# Nanobody side chains against a cyanobacterial nucleotidyl transferase domain protein

The target was a polymerase nucleotidyl transferase domain-containing protein from Cyanobacteriota.

Target sequence: MSHSPKSLPILQQITEKQSQIEELCQRNQVARLELFGSATSNRFSETASDVDFLVEFAINTPHGAADRFFGLKQGLSELLGYTIDLVEIQTIKNPYFLEAIAPQRLQIYGT

Starting nanobody (both chains numbered sequentially, not by an antibody scheme): QVQLQESGGGLVQPGGSLRLSCAASGTIASRNTMGWYRQAPGKERELVASIFKSGNTLYAESVEGRFTISRDNVKNTLYLQMNSLKPEDTAMYYCRDNSSGSWGQGTQVTVSS

Modelled complex:
């Protein structure tokens, strides 16, 4: 049986697949994508069950919102080989959540 | 797409230093990720260092503490400062715009006594 090659750091995989991530973001009308949490370390060596992303979409109308969200989530999972936890920044009401993640945010896409 | 040209390679003794430059034909300030790669004879090309738009950096374990990636958005130039060079660092070094996938042509670094 072949081994699963999940030894590469998540930041290295993001670097290698940056152009594919950007295409995925464009297709799903993403304005900004950030990695947050423990996966932002340049020494991410543990396989967590989820890799956490924070997203801002360029449009926030209800039409097509689920397709954009799940299209992005599934696309990131397929590209990176991890289970993705995706949080939409526009839905966050808790200022303590934003404060807690602030030191571990890394912009991947957007202005 | 951006065109990339590396320079600054050469022959250096173990323990020496070199600074690689990568001149870009266009603006690099908006690129989300850029990186330096190297390929030693008989080996696959490997990531050495990357820099995100935010300024955050990533290094291969074999070079951490010895190499420093940086960029100058005014000069549109990516740099790799290489200190405490070892024979194992001998390789062709390539600049990459990871956002577009574009590669430079490479510059040779040879560390030998």
């Amino acid at each position: 049986m072949s081994h699963s090659p999940k030894s590469l750091p998540i930041l290295q995989q993001i670097t290698e697949k940056q152009s594919q991530i950007e295409e995925l973001c464009q297709r799903n009308q993403v304005a900004r994508l950030e990695l947050f949490g423990s996966a932002t370390s340049n020494r991410f060596s543990e396989t967590a069950s989820d890799v956490d992303f924070l997203v801002e979409f360029a449009i926030n109308t209800p039409h097509g919102a689920a397709d954009r969200f799940f299209g992005l989530k599934q696309g990131l999972s397929e590209l990176l080989g991890y289970t993705i936890d995706l949080v939409e920044i526009q839905t966050i009401k808790n200022p303590y959540f934003l404060e807690a993640i602030a030191p571990q945010r890394l912009q991947i896409y957007g202005t | 797409q951006v065109q990339l040209q590396e320079s600054g390679g050469g022959l250096v003794q173990p323990g020496g230093s070199l600074r690689l430059s990568c001149a870009a034909s266009g603006t690099i300030a908006s690129r989300n990720t850029m990186g330096w790669y190297r390929q030693a004879p008989g080996k696959e090309r490997e990531l050495v260092a990357s820099i995100f738009k935010s300024g955050n950096t990533l290094y291969a374990e074999s070079v951490e503490g010895r190499f420093t990636i940086s960029r100058d958005n005014v000069k549109n130039t990516l740099y790799l400062q290489m200190n405490s060079l070892k024979p194992e660092d001998t390789a062709m070094y390539y600049c990459r715009d990871n956002s577009s996938g574009s590669w430079g042509q490479g510059t040779q670094v040879t560390v030998s006594s």

All structures and effects on binding described here were computed, not measured, and may be mistaken.

## CDR3, CDR1 and the target helix

The first step, N98→Y with S99→K in the binder's CDR3, was predicted to be very harmful. N98 had lain against the target helix at T15 and Q18, hydrogen-bonding to the backbone of T15 and S19, while S99 bonded to target E22. The variant had no reliable docked position. Two larger side chains may have overcrowded this close approach, despite lysine's favorable charge near E22. The starting design remained the incumbent, the best so far.

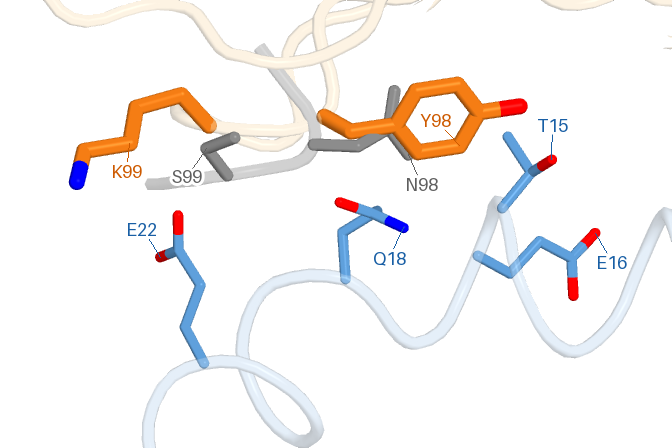
N98→Y and S99→K near target T15, E16, Q18 and E22, with old side chains gray, new ones orange and target residues blue. The close-ups each come from a single predicted structure, whose polar contacts are dashed; the text goes by what most predictions agree on, which may be fewer bonds.

Step 2 paired N32→K in CDR1 with S54→V in CDR2 and was also predicted to be very harmful. Binder N32 had hydrogen-bonded to target E22 and rested on I108, linking the helix to a strand, whereas S54 only grazed target L106. The model could not place the variant with confidence, so neither replacement could be singled out.

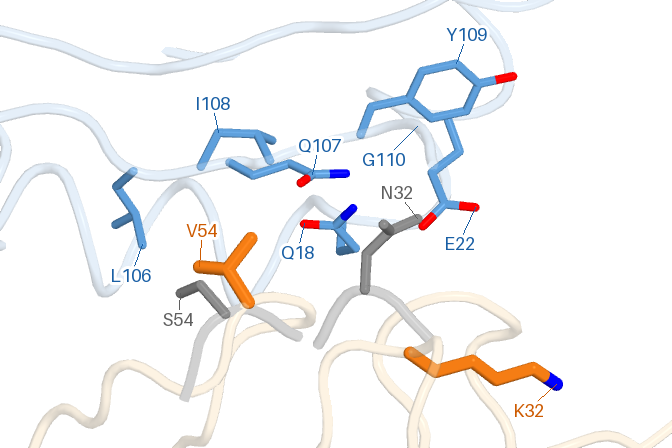
N32→K and S54→V, overlaid on the incumbent's pose, near target Q18, E22 and L106 to G110.

Considerable harm was predicted for step 3, R96→K with S99→V in CDR3. Arginine had formed a salt bridge with target E16, which the shorter lysine hardly reached. Valine, lacking a hydroxyl, gave up the bond to E22 and merely brushed target S19. The binder shifted, and its N32 left E22 and I108. New packing by binder F52 and K53 apparently did not compensate.

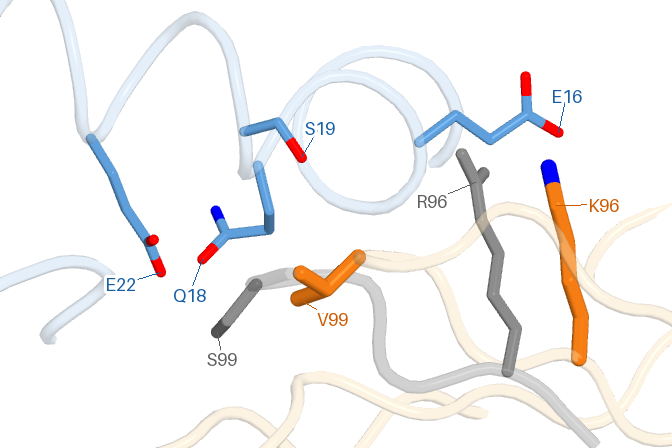
R96→K and S99→V beside target E16, Q18, S19 and E22.

## CDR2, residue 32 and the target strand

In step 4, the CDR2 replacements F52→Y and T57→I were predicted to be very harmful. Binder F52 had rested on target L106, while T57 had no lasting contact. No dependable complex emerged. A hydroxyl might sit poorly among the target's nonpolar side chains, but an effect of isoleucine on the loop was also possible.

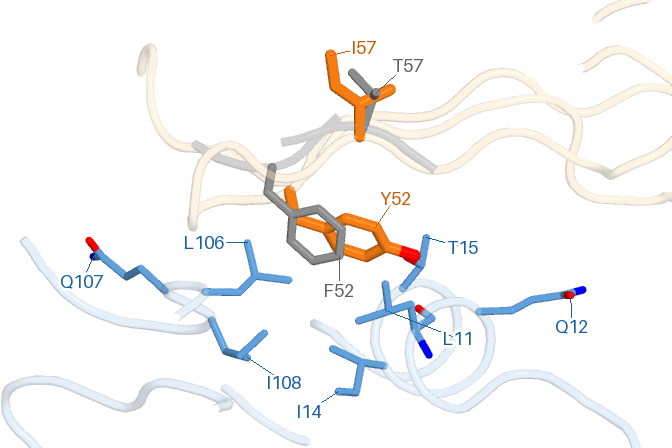
F52→Y and T57→I, overlaid on the incumbent's pose, near target L11, I14, T15, L106 and I108.

Step 5 combined N32→W with L58→I in CDR2, a pair predicted to be very harmful. Tryptophan spread across target Q18, E22 and Q107 to G110 but lost asparagine's hydrogen bond to E22. Isoleucine kept the contact with target L11 and exchanged Q12 for F44. Binder Y37 also lost target E16, and K53 its bond to the G110 backbone. Covering more surface did not make a better predicted fit.

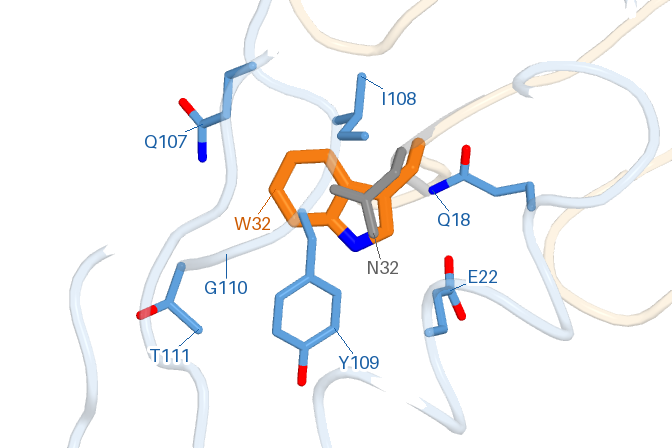
N32→W against target Q18, E22 and Q107 to T111.

At the same positions, N32→Q with L58→M was predicted to be harmless in step 6. Glutamine gave up the bond to target E22 but formed one to the G110 backbone and lay against Q18, I108 and Y109. Methionine preserved leucine's packing on target L11 and Q12. Retaining an amide and a nonpolar chain probably kept both roles filled. With no clear gain, the incumbent stayed.

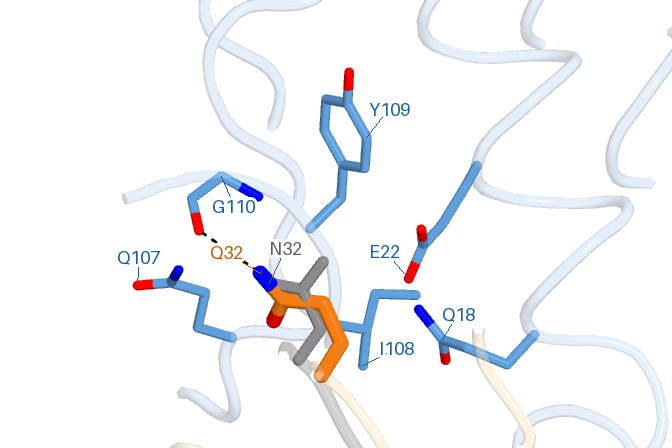
N32→Q among target Q18, E22, I108, Y109 and G110.

For step 7, S54→V with T57→E, the prediction was very harmful. Binder S54 had only skimmed target L106 and T57 had no steady partner, so lost contacts did not explain why the variant could not be docked reliably. Valine at 54 had now appeared in two such variants. Its branched side chain may have strained the CDR2 turn, though it was never tested alone.

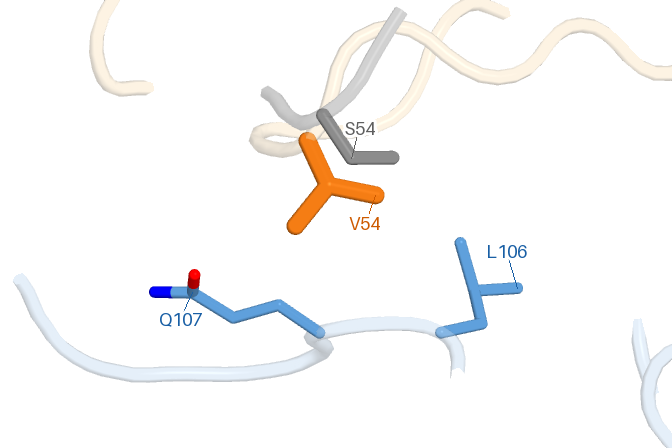
S54→V, overlaid on the incumbent's pose, beside target L106 and Q107.

Step 8, F52→I alone, was predicted to be harmless. The ring's packing on target L106 gave way to glancing contacts with L11, T15, Q107 and I108. As the binder shifted, its N32 lost E22 and I108, but R31 bonded to the backbone of target T111 and K53 settled against Q107 and Y109. These exchanges seemed to balance, and the incumbent kept F52.

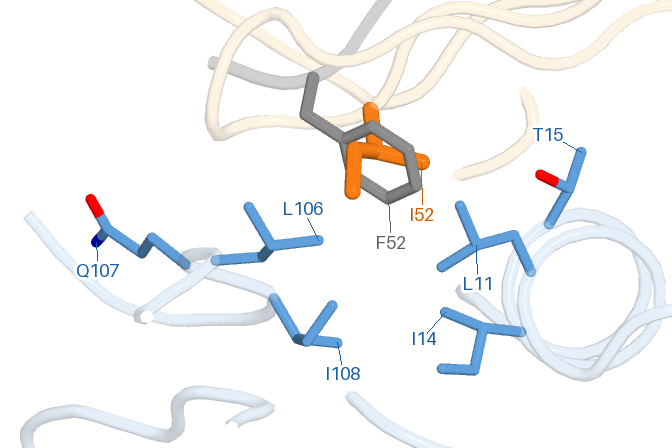
F52→I among target L11, I14, T15 and L106 to I108.

The neighboring replacement K53→I, in step 9, was predicted to be helpful. Lysine had hydrogen-bonded to the backbone of target G110, whereas isoleucine lay against Q107 and I108. A compact nonpolar group resting on the strand was plausibly worth more than an exposed bond from a long, flexible chain, for which water competes. This variant became the incumbent.

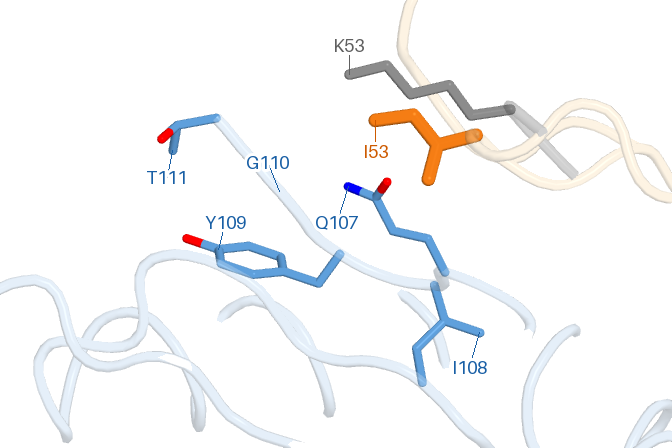
K53→I along target Q107 to T111.

## The helix face around T15, Q18 and E22

Step 10 introduced S50→T in CDR2 and R96→Y in CDR3, and was predicted to be very harmful. Binder S50 had nestled against target T15 and hydrogen-bonded to it, while R96 paired with E16. The variant found no convincing pose. Threonine's extra methyl may have crowded T15, and tyrosine could not supply the salt bridge, but their effects were not separated.

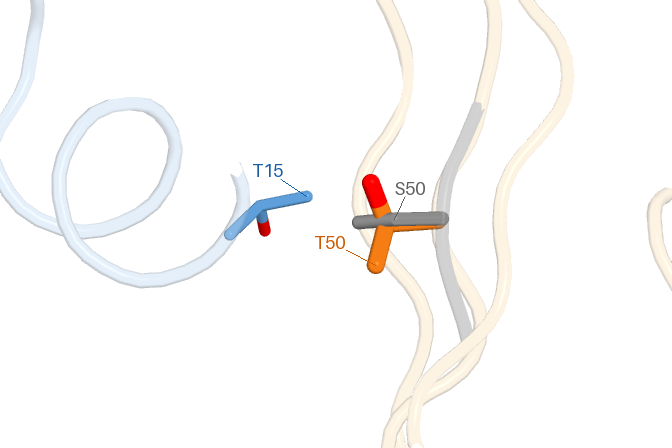
S50→T, overlaid on the incumbent's pose, next to target T15.

In step 11, T33→N with M34→L in CDR1 was predicted to be helpful. In the incumbent, T33 simply leaned on target Q18. Asparagine both packed against and hydrogen-bonded to T15 and Q18, as suits an amide that can donate and accept. Residue 34 had no steady target contact before or after, though it could have acted through the fold. Binder F52, L58 and E64 gained contacts with target I14, S7 and K6 respectively, while Y37 lost E16 and L47 lost Q12. Both replacements were carried forward.

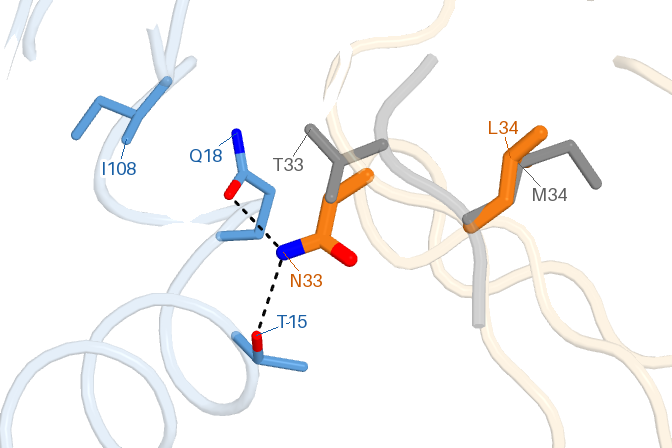
T33→N and M34→L, with target T15, Q18 and I108.

N32→R with S99→N, in step 12, was predicted to be very harmful. By now binder N32 bonded to both target E22 and the G110 backbone, and lay against I108 and Y109. Arginine retained only a faint touch on E22, despite their opposite charges, and binder F52 lost target I14. N99 kept serine's bond to E22 and added packing on Q18. The contacts therefore pointed toward arginine fitting poorly between helix and strand, without proving it.

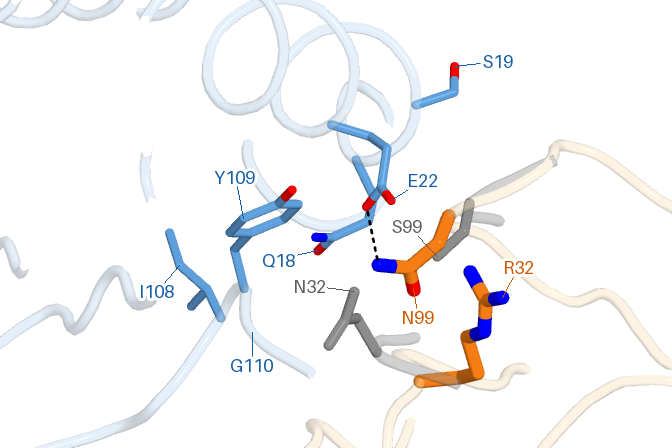
N32→R and S99→N near target Q18, S19, E22 and I108 to G110.

## The target's N-terminal loop, helix and strand

Step 13, S54→G with Y59→E in CDR2, was predicted to be helpful. Tyrosine had only brushed target S2 and S7. E59 lay against target K6, forming a salt bridge and a hydrogen bond between the backbones, and binder E64 gained a bond to target S4. Glycine gave up most of serine's packing on target Q107 but may have relaxed the turn. Binder N32 lost I108, F52 lost I14 and N98 lost its backbone bond to S19. Charge pairing with K6 was a likely, though not isolated, source of the gain, and both replacements entered the incumbent.

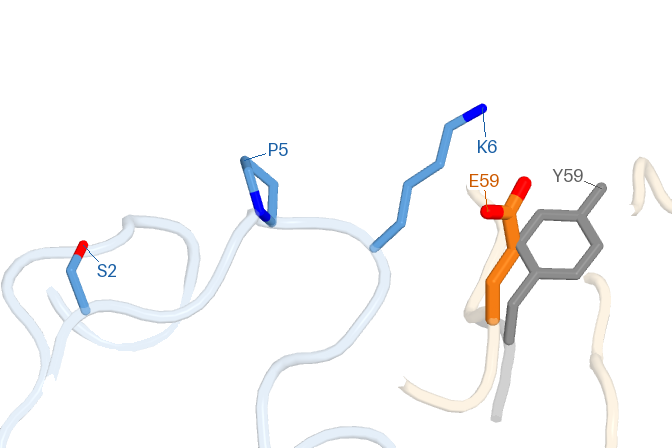
Y59→E beside target S2, P5 and K6.

Substantial harm was predicted for N32→D with L58→A in step 14. Aspartate kept the bond to the target's G110 backbone, but placed a negative charge beside E22, where asparagine had hydrogen-bonded. Alanine still touched target L11 but no longer reached S7 or Q12, and binder F52 lost L11. Repulsion and reduced packing could both have contributed, outweighing new contacts by binder L47, S50 and F52 along the helix.

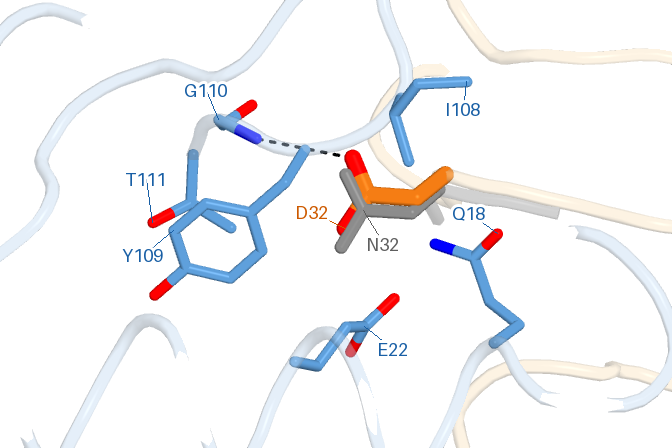
N32→D near target Q18, E22 and I108 to T111.

Step 15, I53→P alone, was predicted to be harmful. Proline kept the packing on target Q107 and added I108, so the local contacts did not explain the result. Elsewhere, binder N32 lost target E22 and Y109, although R31 gained T111 and N98 regained T15 and S19. Proline's constrained backbone may have altered how the loops sat on the target.

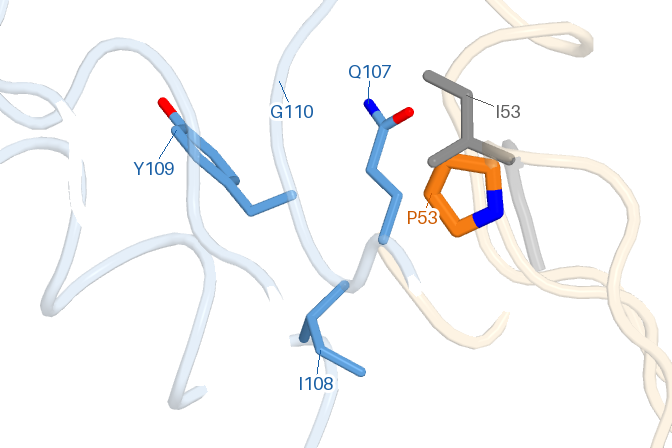
I53→P along target Q107 to G110.

In step 16, N33→L with S99→E was predicted to be very harmful. Binder N33 had hydrogen-bonded to target T15 and Q18, and S99 to E22. The variant could not be placed reliably. Leucine had no polar group to continue those bonds, and glutamate would have faced a like charge, so either could have been responsible.

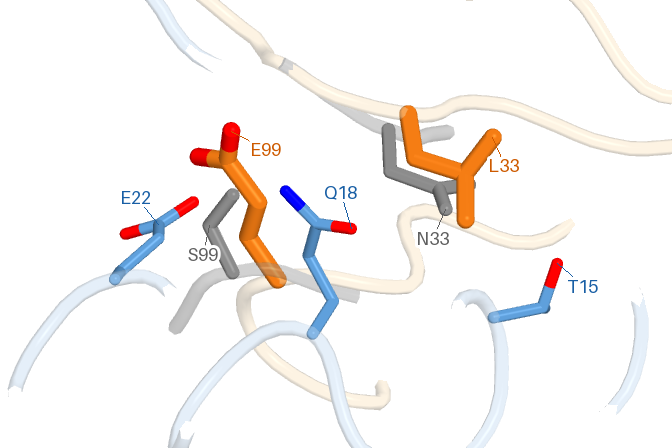
N33→L and S99→E near target T15, Q18 and E22.

## What the target favors

The best design was the incumbent from step 13, carrying T33→N, M34→L, K53→I, S54→G and Y59→E. It was predicted to bind far better than the start, with a confidently modelled interface.

Final sequence: QVQLQESGGGLVQPGGSLRLSCAASGTIASRNNLGWYRQAPGKERELVASIFIGGNTLEAESVEGRFTISRDNVKNTLYLQMNSLKPEDTAMYYCRDNSSGSWGQGTQVTVSS

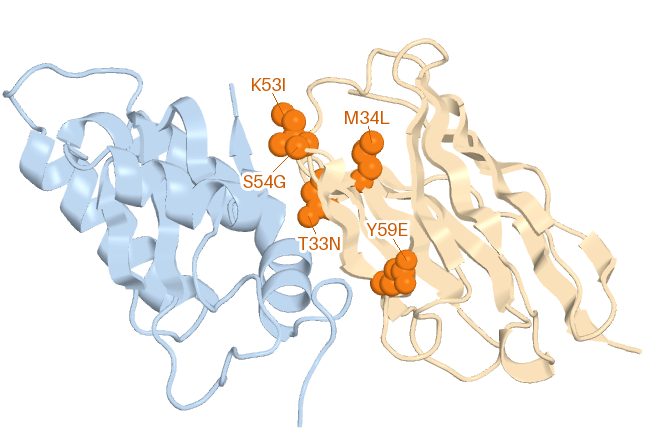
The final complex, with the target pale blue, the binder pale orange and side chains that differ from the start as orange spheres.

Along the target helix, the predictions favored small, neutral hydrogen-bonding residues on the binder: N33 for T15 and Q18, S50 for T15, S99 for E22, and N32 linking E22 to the G110 backbone. Glutamine was tolerated at 32. Binder N98 and L47 added packing on Q18 and T15. Target E16 no longer featured in the final interface, although both variants replacing binder R96 had fared badly.

Against the strand and the nonpolar patch around target L11, the predictions favored hydrophobic packing: F52 on L11, L106 and I108, I53 on Q107, and leucine or methionine at 58, with N56 also covering L106. At the N-terminal loop they favored acidic residues, E59 for K6 and E64 for S4, in a design with glycine at 54.

The predictions argued against proline at binder position 53. Less certainly, because the replacements came in pairs, they argued against charged or bulky residues at 32, replacing S99, leucine at 33, tyrosine at 52 or 98, valine at 54, and alanine or isoleucine at 58.